Shaping a helical minibinder against a stress-response A/B barrel protein

A binder at this site must cover an uneven mixture of small nonpolar side chains, exposed backbone groups and scattered charges. Burying the nonpolar parts is favorable, but any polar group buried with them needs a partner to replace the water it loses. The target is a stress-response A/B barrel domain-containing protein from Actinomycetes, and the binder is a 94-residue miniprotein that meets it mainly through its second helix. All structures and binding effects here come from computer prediction, not from experiment.

Target sequence: MTVHMGMLTLVETSTLADRESIRDGLEALVGVVPGLEKADVHFDLGLKDGNAALVFAMTFDSEESWRGYGAHPAHVAVIQERIAPVLASKSFVQIDGPLA

Starting binder: SLRSALKELLRRLIEEIEKSANRSIEKLRAARAAYNFIEEVEDYGYDNKIIYDIAKSALEKFKELSKDEKDKKILSLFEQSIKALELLIKEVSQ

In silico complex, binder last:
């Protein structure tokens, strides 16, 4: 079980609607992308300036399923339509799952 | 490379729009989408069909948005980016 986890920092002009769009897009990939079992997306609480805007954890049944995710058309659409217009920076890790 | 040149043009375009007194959200989103697309190609190794579709969409958006641009420096960066996108589309169509 492989978890692809990341933090996205969004540009200053981004809004709550942008974060909701990203969350909805990532969650909708479950049942569409082969081997993607779970999508956990949470918004930063705003307790400190300079934090990332959101964190996601995408749980795959295998490393191979994760490798197929990157260029999967549904995932590419989420990136290009919802993330890329507002993304300032990103940080990713792949770890053994489950997280819980 | 062509992608490296386009990425630098887009970085400059974003910077100049951000500095502009008439800072356009729509132009910023379009330029950032294109910039971040180039990084995704490097990260995930998109095939030429995906690159073509996204570059074509970005090209059409840039042509539309540049029509009302009055800042000469920003317009020049749009025009250079459009040309680089046209060359990228040609490259991946072969």
């Amino acid at each position: 079980m492989t978890v692809h986890m990341g933090m996205l920092t969004l540009v200053e002009t981004s809004t709550l609607a942008d974060r909701e769009s990203i969350r909805d897009g990532l969650e909708a990939l479950v049942g569409v992308v082969p081997g993607l079992e779970k999508a956990d997306v949470h918004f930063d609480l705003g307790l400190k300036d300079g934090n990332a805007a959101l964190v996601f954890a995408m749980t795959f049944d295998s490393e191979e399923s994760w490798r197929g995710y990157g260029a999967h058309p549904a995932h590419v659409a989420v990136i290009q339509e919802r993330i890329a217009p507002v993304l300032a920076s990103k940080s990713f890790v792949q770890i053994d799952g489950p997280l819980a | 490379s062509l992608r490296s040149a386009l990425k630098e043009l887009l970085r400059r375009l974003i910077e100049e729009i951000e500095k502009s007194a008439n800072r356009s959200i729509e132009k910023l989103r379009a330029a950032r989408a294109a910039y971040n697309f180039i990084e995704e190609v490097e990260d995930y190794g998109y095939d030429n069909k995906i690159i073509y579709d996204i570059a074509k969409s970005a090209l059409e958006k840039f042509k539309e948005l540049s029509k009302d641009e009055k800042d000469k420096k920003i317009l020049s960066l749009f025009e250079q980016s459009i040309k680089a996108l046209e060359l990228l589309i040609k490259e991946v169509s072969q």

Each trial mutates the parent, meaning the best design so far, and is compared with it. Mutated residues always belong to the binder.

The first trial puts serine in place of Ala33, which rests on the target's Ala84 and Pro85, and phenylalanine in place of Tyr44, which lies against the target's Gly70 and His75. Computed binding goes down. Both new residues keep the same partners, so the contacts do not show which mutation is responsible.

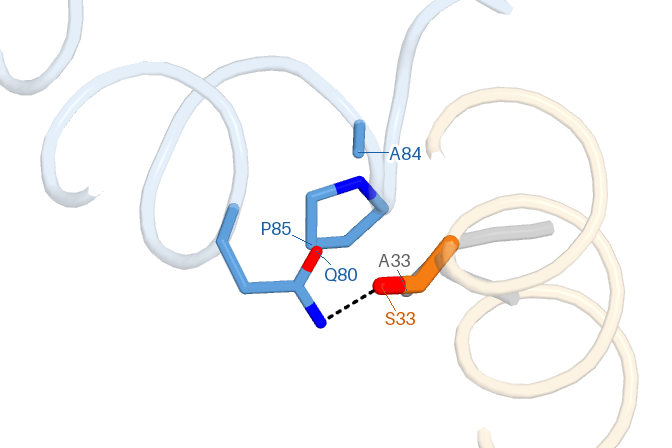
Serine in place of Ala33 near the target's Gln80, Ala84 and Pro85, with the old side chain gray, the new one orange and target residues blue. The close-ups each come from a single predicted structure, whose polar contacts are dashed; some don't hold up in repeat predictions, and the text doesn't count them.

Next, tryptophan goes in place of both Arg29 and Tyr44, and asparagine in place of Asp43. Arg29 and Asp43 form salt bridges with the target's Asp18 and Lys90, respectively. The variant underperforms in silico. Trp44 reaches further, to the target's His4, Trp66 and Tyr69, but both salt bridges disappear, which may outweigh the added packing.

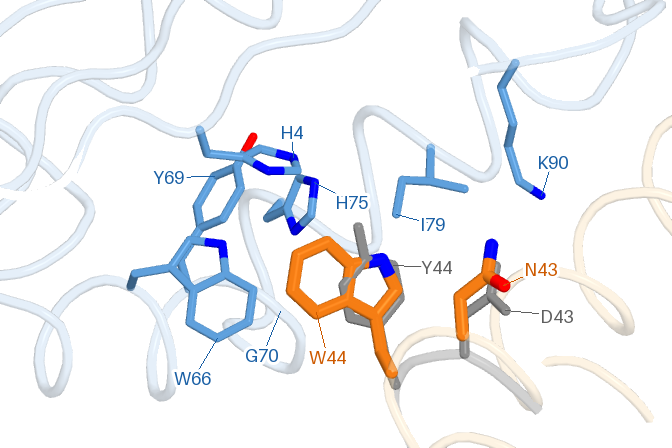
Tryptophan in place of Tyr44 and asparagine in place of Asp43, with target residues including His4, Trp66, Tyr69 and Lys90.

Trial 3 has methionine in place of Arg23, which grazes the target's Thr13, tryptophan in place of Ala33, and valine in place of the salt-bridging Asp43. This is a much poorer predicted binder, with no reliable placement on the target. Crowding at position 33 and the lost charge are both plausible causes.

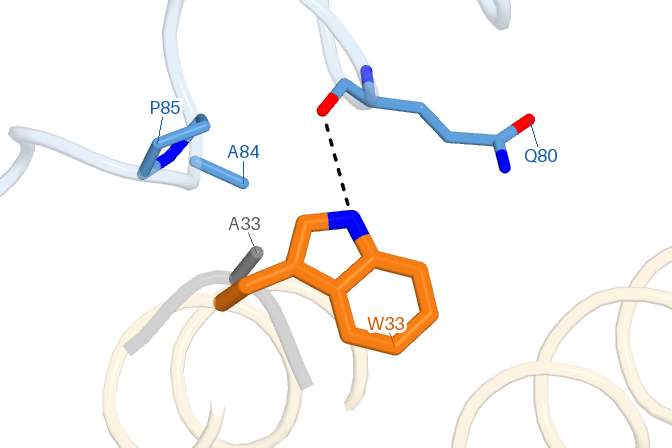
Tryptophan in place of Ala33, with the target's Gln80, Ala84 and Pro85.

Trial 4 combines phenylalanine in place of Ala33 with asparagine in place of Phe37, which lies on the target's Gln80. Computed binding falls sharply. Phe33 touches the target's Gln80 and Pro85 but not Ala84, while Asn37 stays on Gln80. The ring may be too large for alanine's space, though the smaller, polar residue at 37 could also hurt.

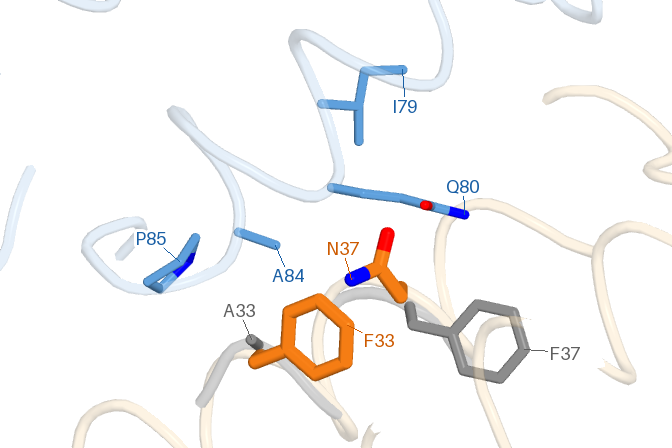
Phenylalanine in place of Ala33 and asparagine in place of Phe37, with the target's Ile79, Gln80, Ala84 and Pro85.

Serine in place of Ala33 is then tested alone, against the target's Ala84 and Pro85. It underperforms in silico. The partners are unchanged, suggesting that a hydroxyl is unwelcome on this nonpolar patch, or that serine supports the helix less well than alanine.

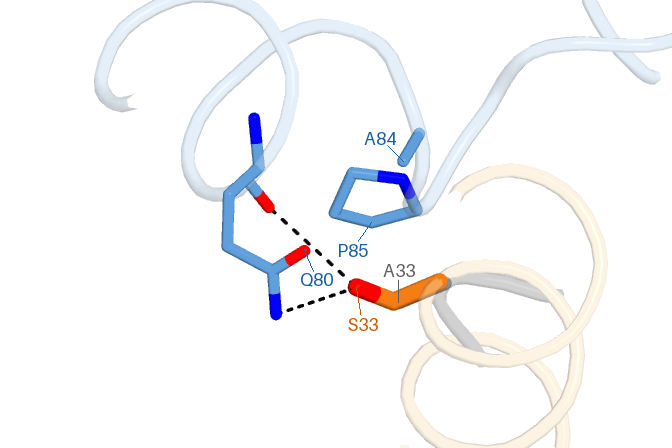
Serine in place of Ala33, with the target's Gln80, Ala84 and Pro85.

Trial 6 puts valine in place of Glu69, a binder loop residue with no steady hold on the target. The result is a far better predicted binder and becomes the parent. Val69 makes no steady contact either, and the binder's Glu40 loses its salt bridge to the target's Lys90. The contacts do not explain the gain, which may act through the binder's own fold or charge.

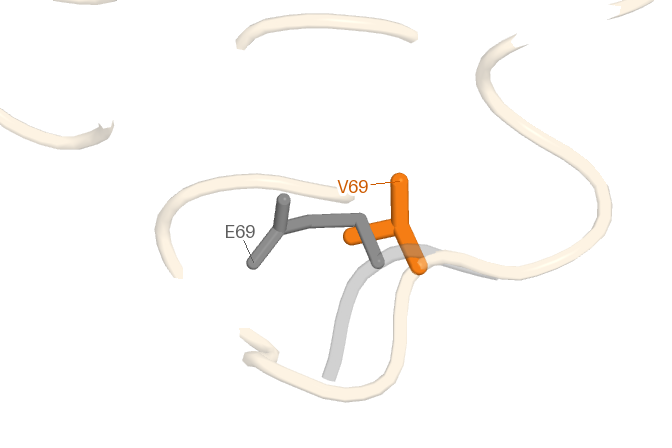
Valine in place of Glu69, with no target residue close enough to be drawn.

In trial 7, tyrosine goes in place of Arg32, which lies across the target's Val11 and Pro85, and alanine in place of Glu40, which touches the target's Ile79. Computed binding goes up, and both mutations are carried forward. Tyr32 covers the same pair, while Ala40 only brushes Ile79 and Gln80. The binder's Ala33 gains a backbone-to-backbone hydrogen bond with the target's Ala84, and its Glu39 pairs with the target's Lys90. Removing two charges from nonpolar surroundings may let the helix settle, but their contributions cannot be separated.

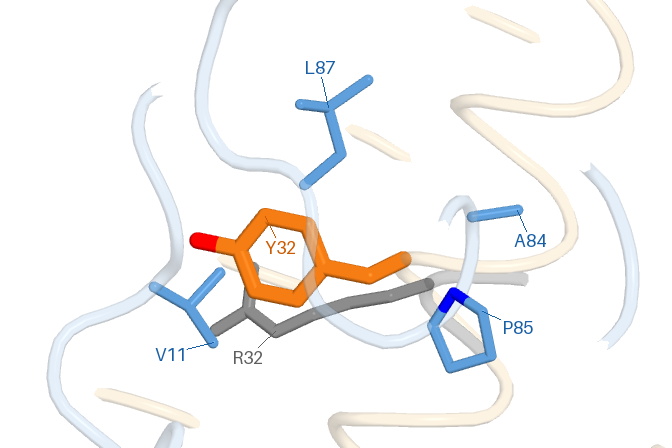
Tyrosine in place of Arg32, with the target's Val11, Ala84, Pro85 and Leu87.

Valine in place of Ala40 follows, at that light contact with the target's Ile79 and Gln80. The variant is a poorer predicted binder. Val40 does press on Ile79, but the binder's Tyr44 loses that residue, and its Phe37 and Tyr46 lose the target's Gln80, with Tyr46 turning to Gly70 and Ala71. The branched side chain seems to gain its contact at its neighbors' expense.

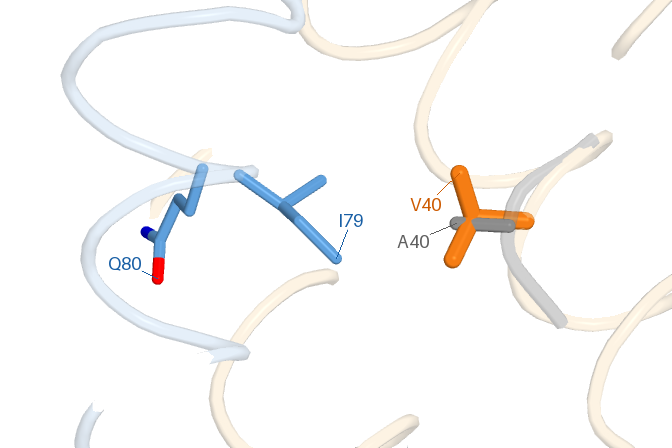
Valine in place of Ala40, with the target's Ile79 and Gln80.

Trial 9 introduces histidine in place of Ile25, valine in place of Tyr32 and glutamate in place of Ile50. The old residues touch the target's Thr13, its Val11 and Pro85, and its Val76, respectively. Computed binding drops. His25 and Val32 keep their partners, but Glu50 hardly reaches Val76, and the backbone hydrogen bond of Ala33 is lost. Weaker nonpolar coverage is a likely cause.

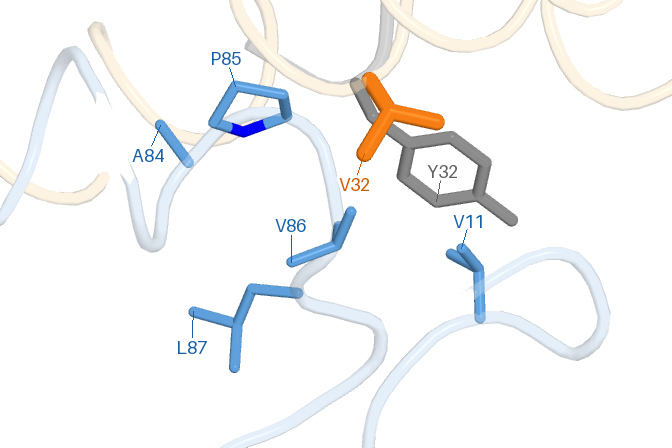
Valine in place of Tyr32, with the target's Val11, Ala84, Pro85, Val86 and Leu87.

The binder's Tyr46 rests on the target's Val76 and hydrogen bonds to Gln80, residues also touched by its Ile50 and Ile54, respectively. Trial 10 puts proline in place of Tyr46, leucine in place of Ile50 and valine in place of Ile54. It underperforms badly in silico. Leu50 and Val54 hold their contacts, whereas Pro46 has no steady partner and the Glu39 salt bridge goes. Losing the ring at 46 is the most visible suspect.

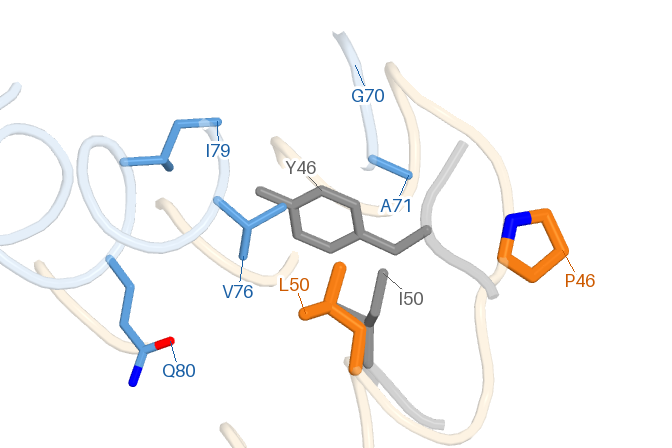
Proline in place of Tyr46 and leucine in place of Ile50, with the target's Gly70, Ala71, Val76, Ile79 and Gln80.

Trial 11 pairs threonine in place of Ala33, beside the target's Ala84 and Pro85, with lysine in place of Glu39, the partner of the target's Lys90. Computed binding goes down steeply, and no dependable complex emerges. Lys39 would face a like charge, and threonine would add bulk at a close approach, so either could be responsible.

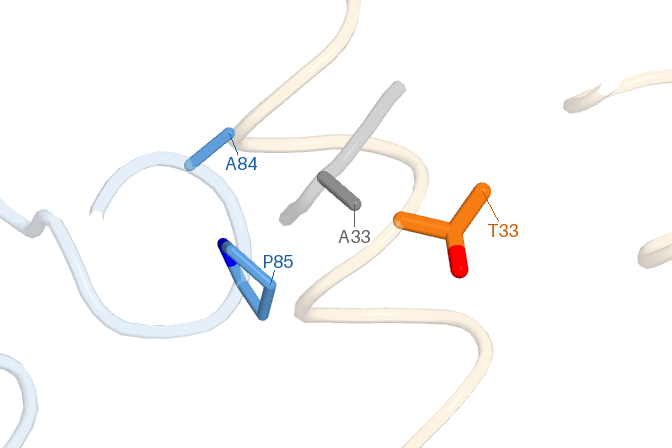
Threonine in place of Ala33, laid onto the parent's pose, with the target's Ala84 and Pro85.

Next comes lysine in place of Tyr44, which by now hydrogen bonds to the target's His4 and contacts Gly70, His75 and Ile79. This single mutation gives a much poorer predicted binder whose position on the target is uncertain. A flexible, charged chain probably cannot replace the ring's broad packing surface.

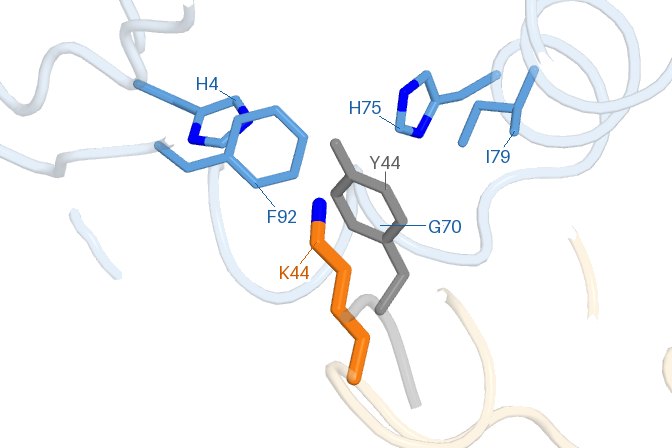
Lysine in place of Tyr44, laid onto the parent's pose, with the target's His4, Gly70, His75, Ile79 and Phe92.

The binder's Asn36 hydrogen bonds to the backbone of the target's Ala84 and Leu87. Trial 13 puts phenylalanine in place of Asn36 and asparagine in place of Phe37, the neighbor resting on the target's Gln80. Computed binding falls a long way. Phe36 spreads onto the target's Ala88 and Ser89 but cannot make those hydrogen bonds, probably leaving covered backbone groups without partners. Asn37 may share the blame.

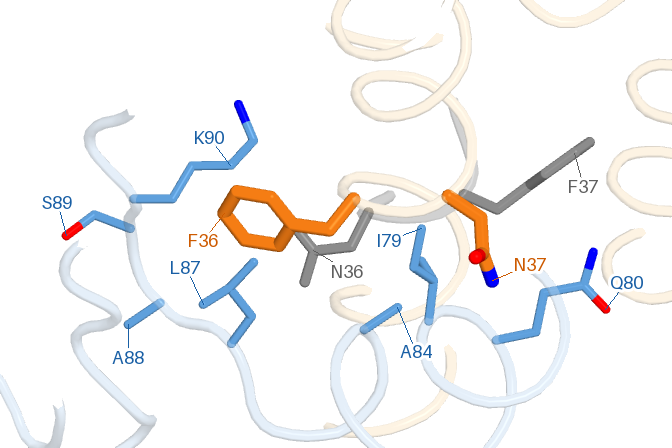
Phenylalanine in place of Asn36 and asparagine in place of Phe37, with target residues including Gln80, Ala84, Leu87, Ala88 and Ser89.

Trial 14 uses lysine in place of both Ile25 and Tyr46, and glutamine in place of Ala33, altering contacts with the target's Thr13, Val76, Gln80, Ala84 and Pro85. The variant underperforms by a wide margin in silico. Gln33 adds a hydrogen bond to the target's Gln80 backbone, but Lys25 only skims the surface and Lys46 finds no lasting partner. One extra bond apparently cannot repay the lost packing.

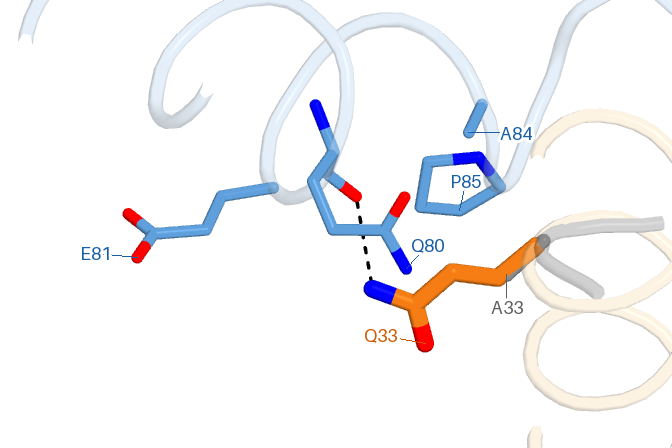
Glutamine in place of Ala33, with the target's Gln80, Glu81, Ala84 and Pro85.

Phenylalanine in place of Tyr32 removes the hydroxyl from the ring lying on the target's Val11 and Pro85. Computed binding is essentially unchanged, and the parent keeps tyrosine. Phe32 touches the same pair, suggesting that the hydroxyl contributes little.

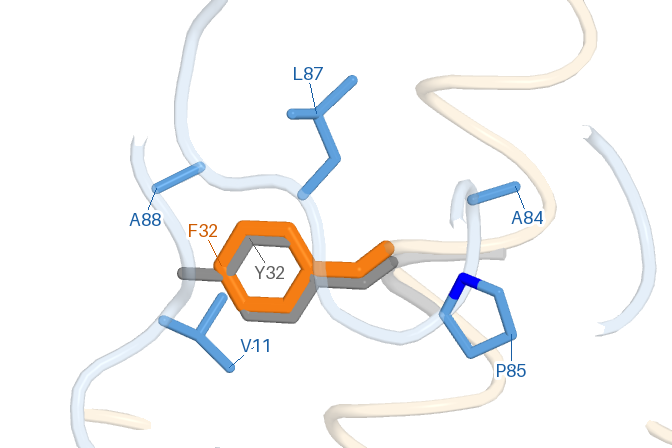
Phenylalanine in place of Tyr32, with target residues including Val11, Ala84 and Pro85.

Trial 16 puts leucine in place of Phe37, tryptophan in place of Tyr46 and valine in place of Ile54. All three old residues touch the target's Gln80, and Tyr46 also meets Val76. The variant outperforms its parent in silico and replaces it. Trp46 lies on the target's Val76 and Ile79 and hydrogen bonds to the Gly70 backbone, Leu37 reaches both Gln80 and Ala84, and Val54 makes only faint contact. The indole, offering nonpolar surface and a donor together, plausibly helps, although no mutation is isolated.

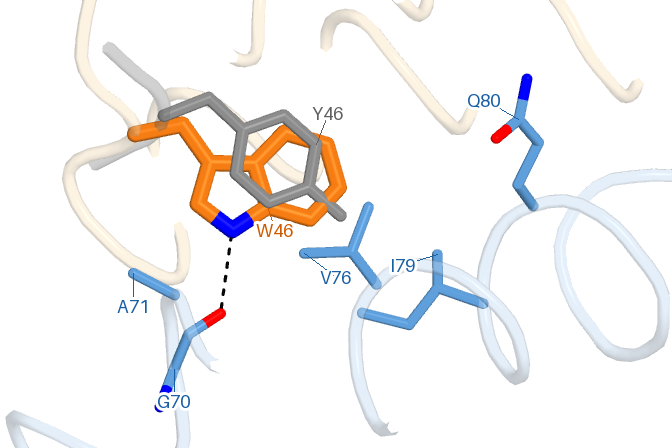
Tryptophan in place of Tyr46, with the target's Gly70, Ala71, Val76, Ile79 and Gln80.

Trial 17 has serine in place of the backbone-binding Asn36 and aspartate in place of Leu37, which covers the target's Gln80 and Ala84. It is a far poorer predicted binder. Ser36 stays near the target's Ala84 and Leu87 without bonding to either, presumably being too short, and Asp37 offers little packing. The binder's Ser57 also loses its hydrogen bond to the target's Gln80.

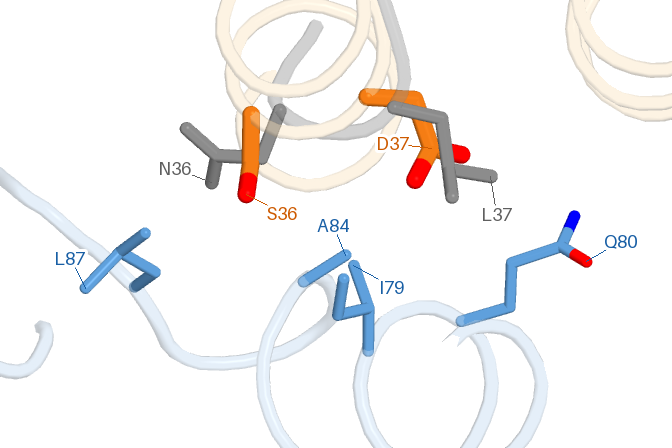
Serine in place of Asn36 and aspartate in place of Leu37, with the target's Ile79, Gln80, Ala84 and Leu87.

Trial 18 combines proline in place of Ala33, beside the target's Ala84, lysine in place of Ala40, near its Ile79, and leucine in place of Tyr44, against its His4 and His75. Computed binding plunges, leaving no trustworthy arrangement of the chains. Proline may distort the helix, lysine brings bulk and charge, and leucine lacks the ring and hydroxyl. Any of these could account for the loss.

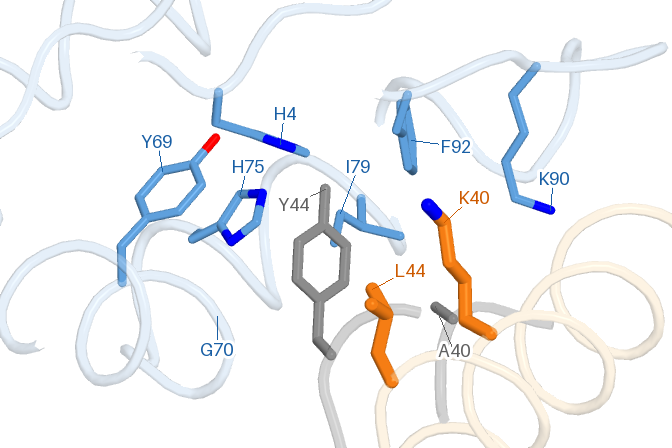
Leucine in place of Tyr44 and lysine in place of Ala40, laid onto the parent's pose, with target residues including His4, His75, Ile79 and Lys90.

The best design is therefore that of trial 16, carrying Tyr32, Leu37, Ala40, Trp46, Val54 and Val69. It is a far better predicted binder than the starting design, and its interface is modelled with confidence.

Final binder: SLRSALKELLRRLIEEIEKSANRSIEKLRAAYAAYNLIEAVEDYGWDNKIIYDVAKSALEKFKELSKDVKDKKILSLFEQSIKALELLIKEVSQ

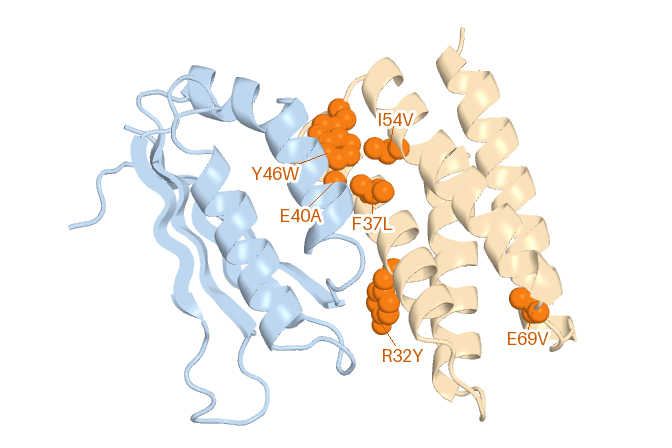
The final complex, with the target pale blue, the binder pale orange and side chains that differ from the start as orange spheres.

The predictions favor a binder that keeps alanine at 33, against the target's Ala84 and Pro85, and asparagine at 36, bonded to the target's Ala84 and Leu87 backbone. They favor aromatic rings at 32 over the target's Val11 and Pro85, at 44 beside its His4 and His75, and at 46 over its Val76 and Ile79. Nonpolar residues suit 25, 37 and 50, while alanine does better than valine at 40. The binder's Arg29 complements the target's Asp18, and its Glu39 and Asp43 complement Lys90. Valine is favored over glutamate at 69, despite making no steady contact.

The predictions disfavor serine at 33 and lysine at 44, each tested alone. Combined mutations also warn against bulk or proline at 33, losing the amide at 36 or the ring at 46, polar residues at 37, and removing or reversing the negative charges facing the target's Lys90.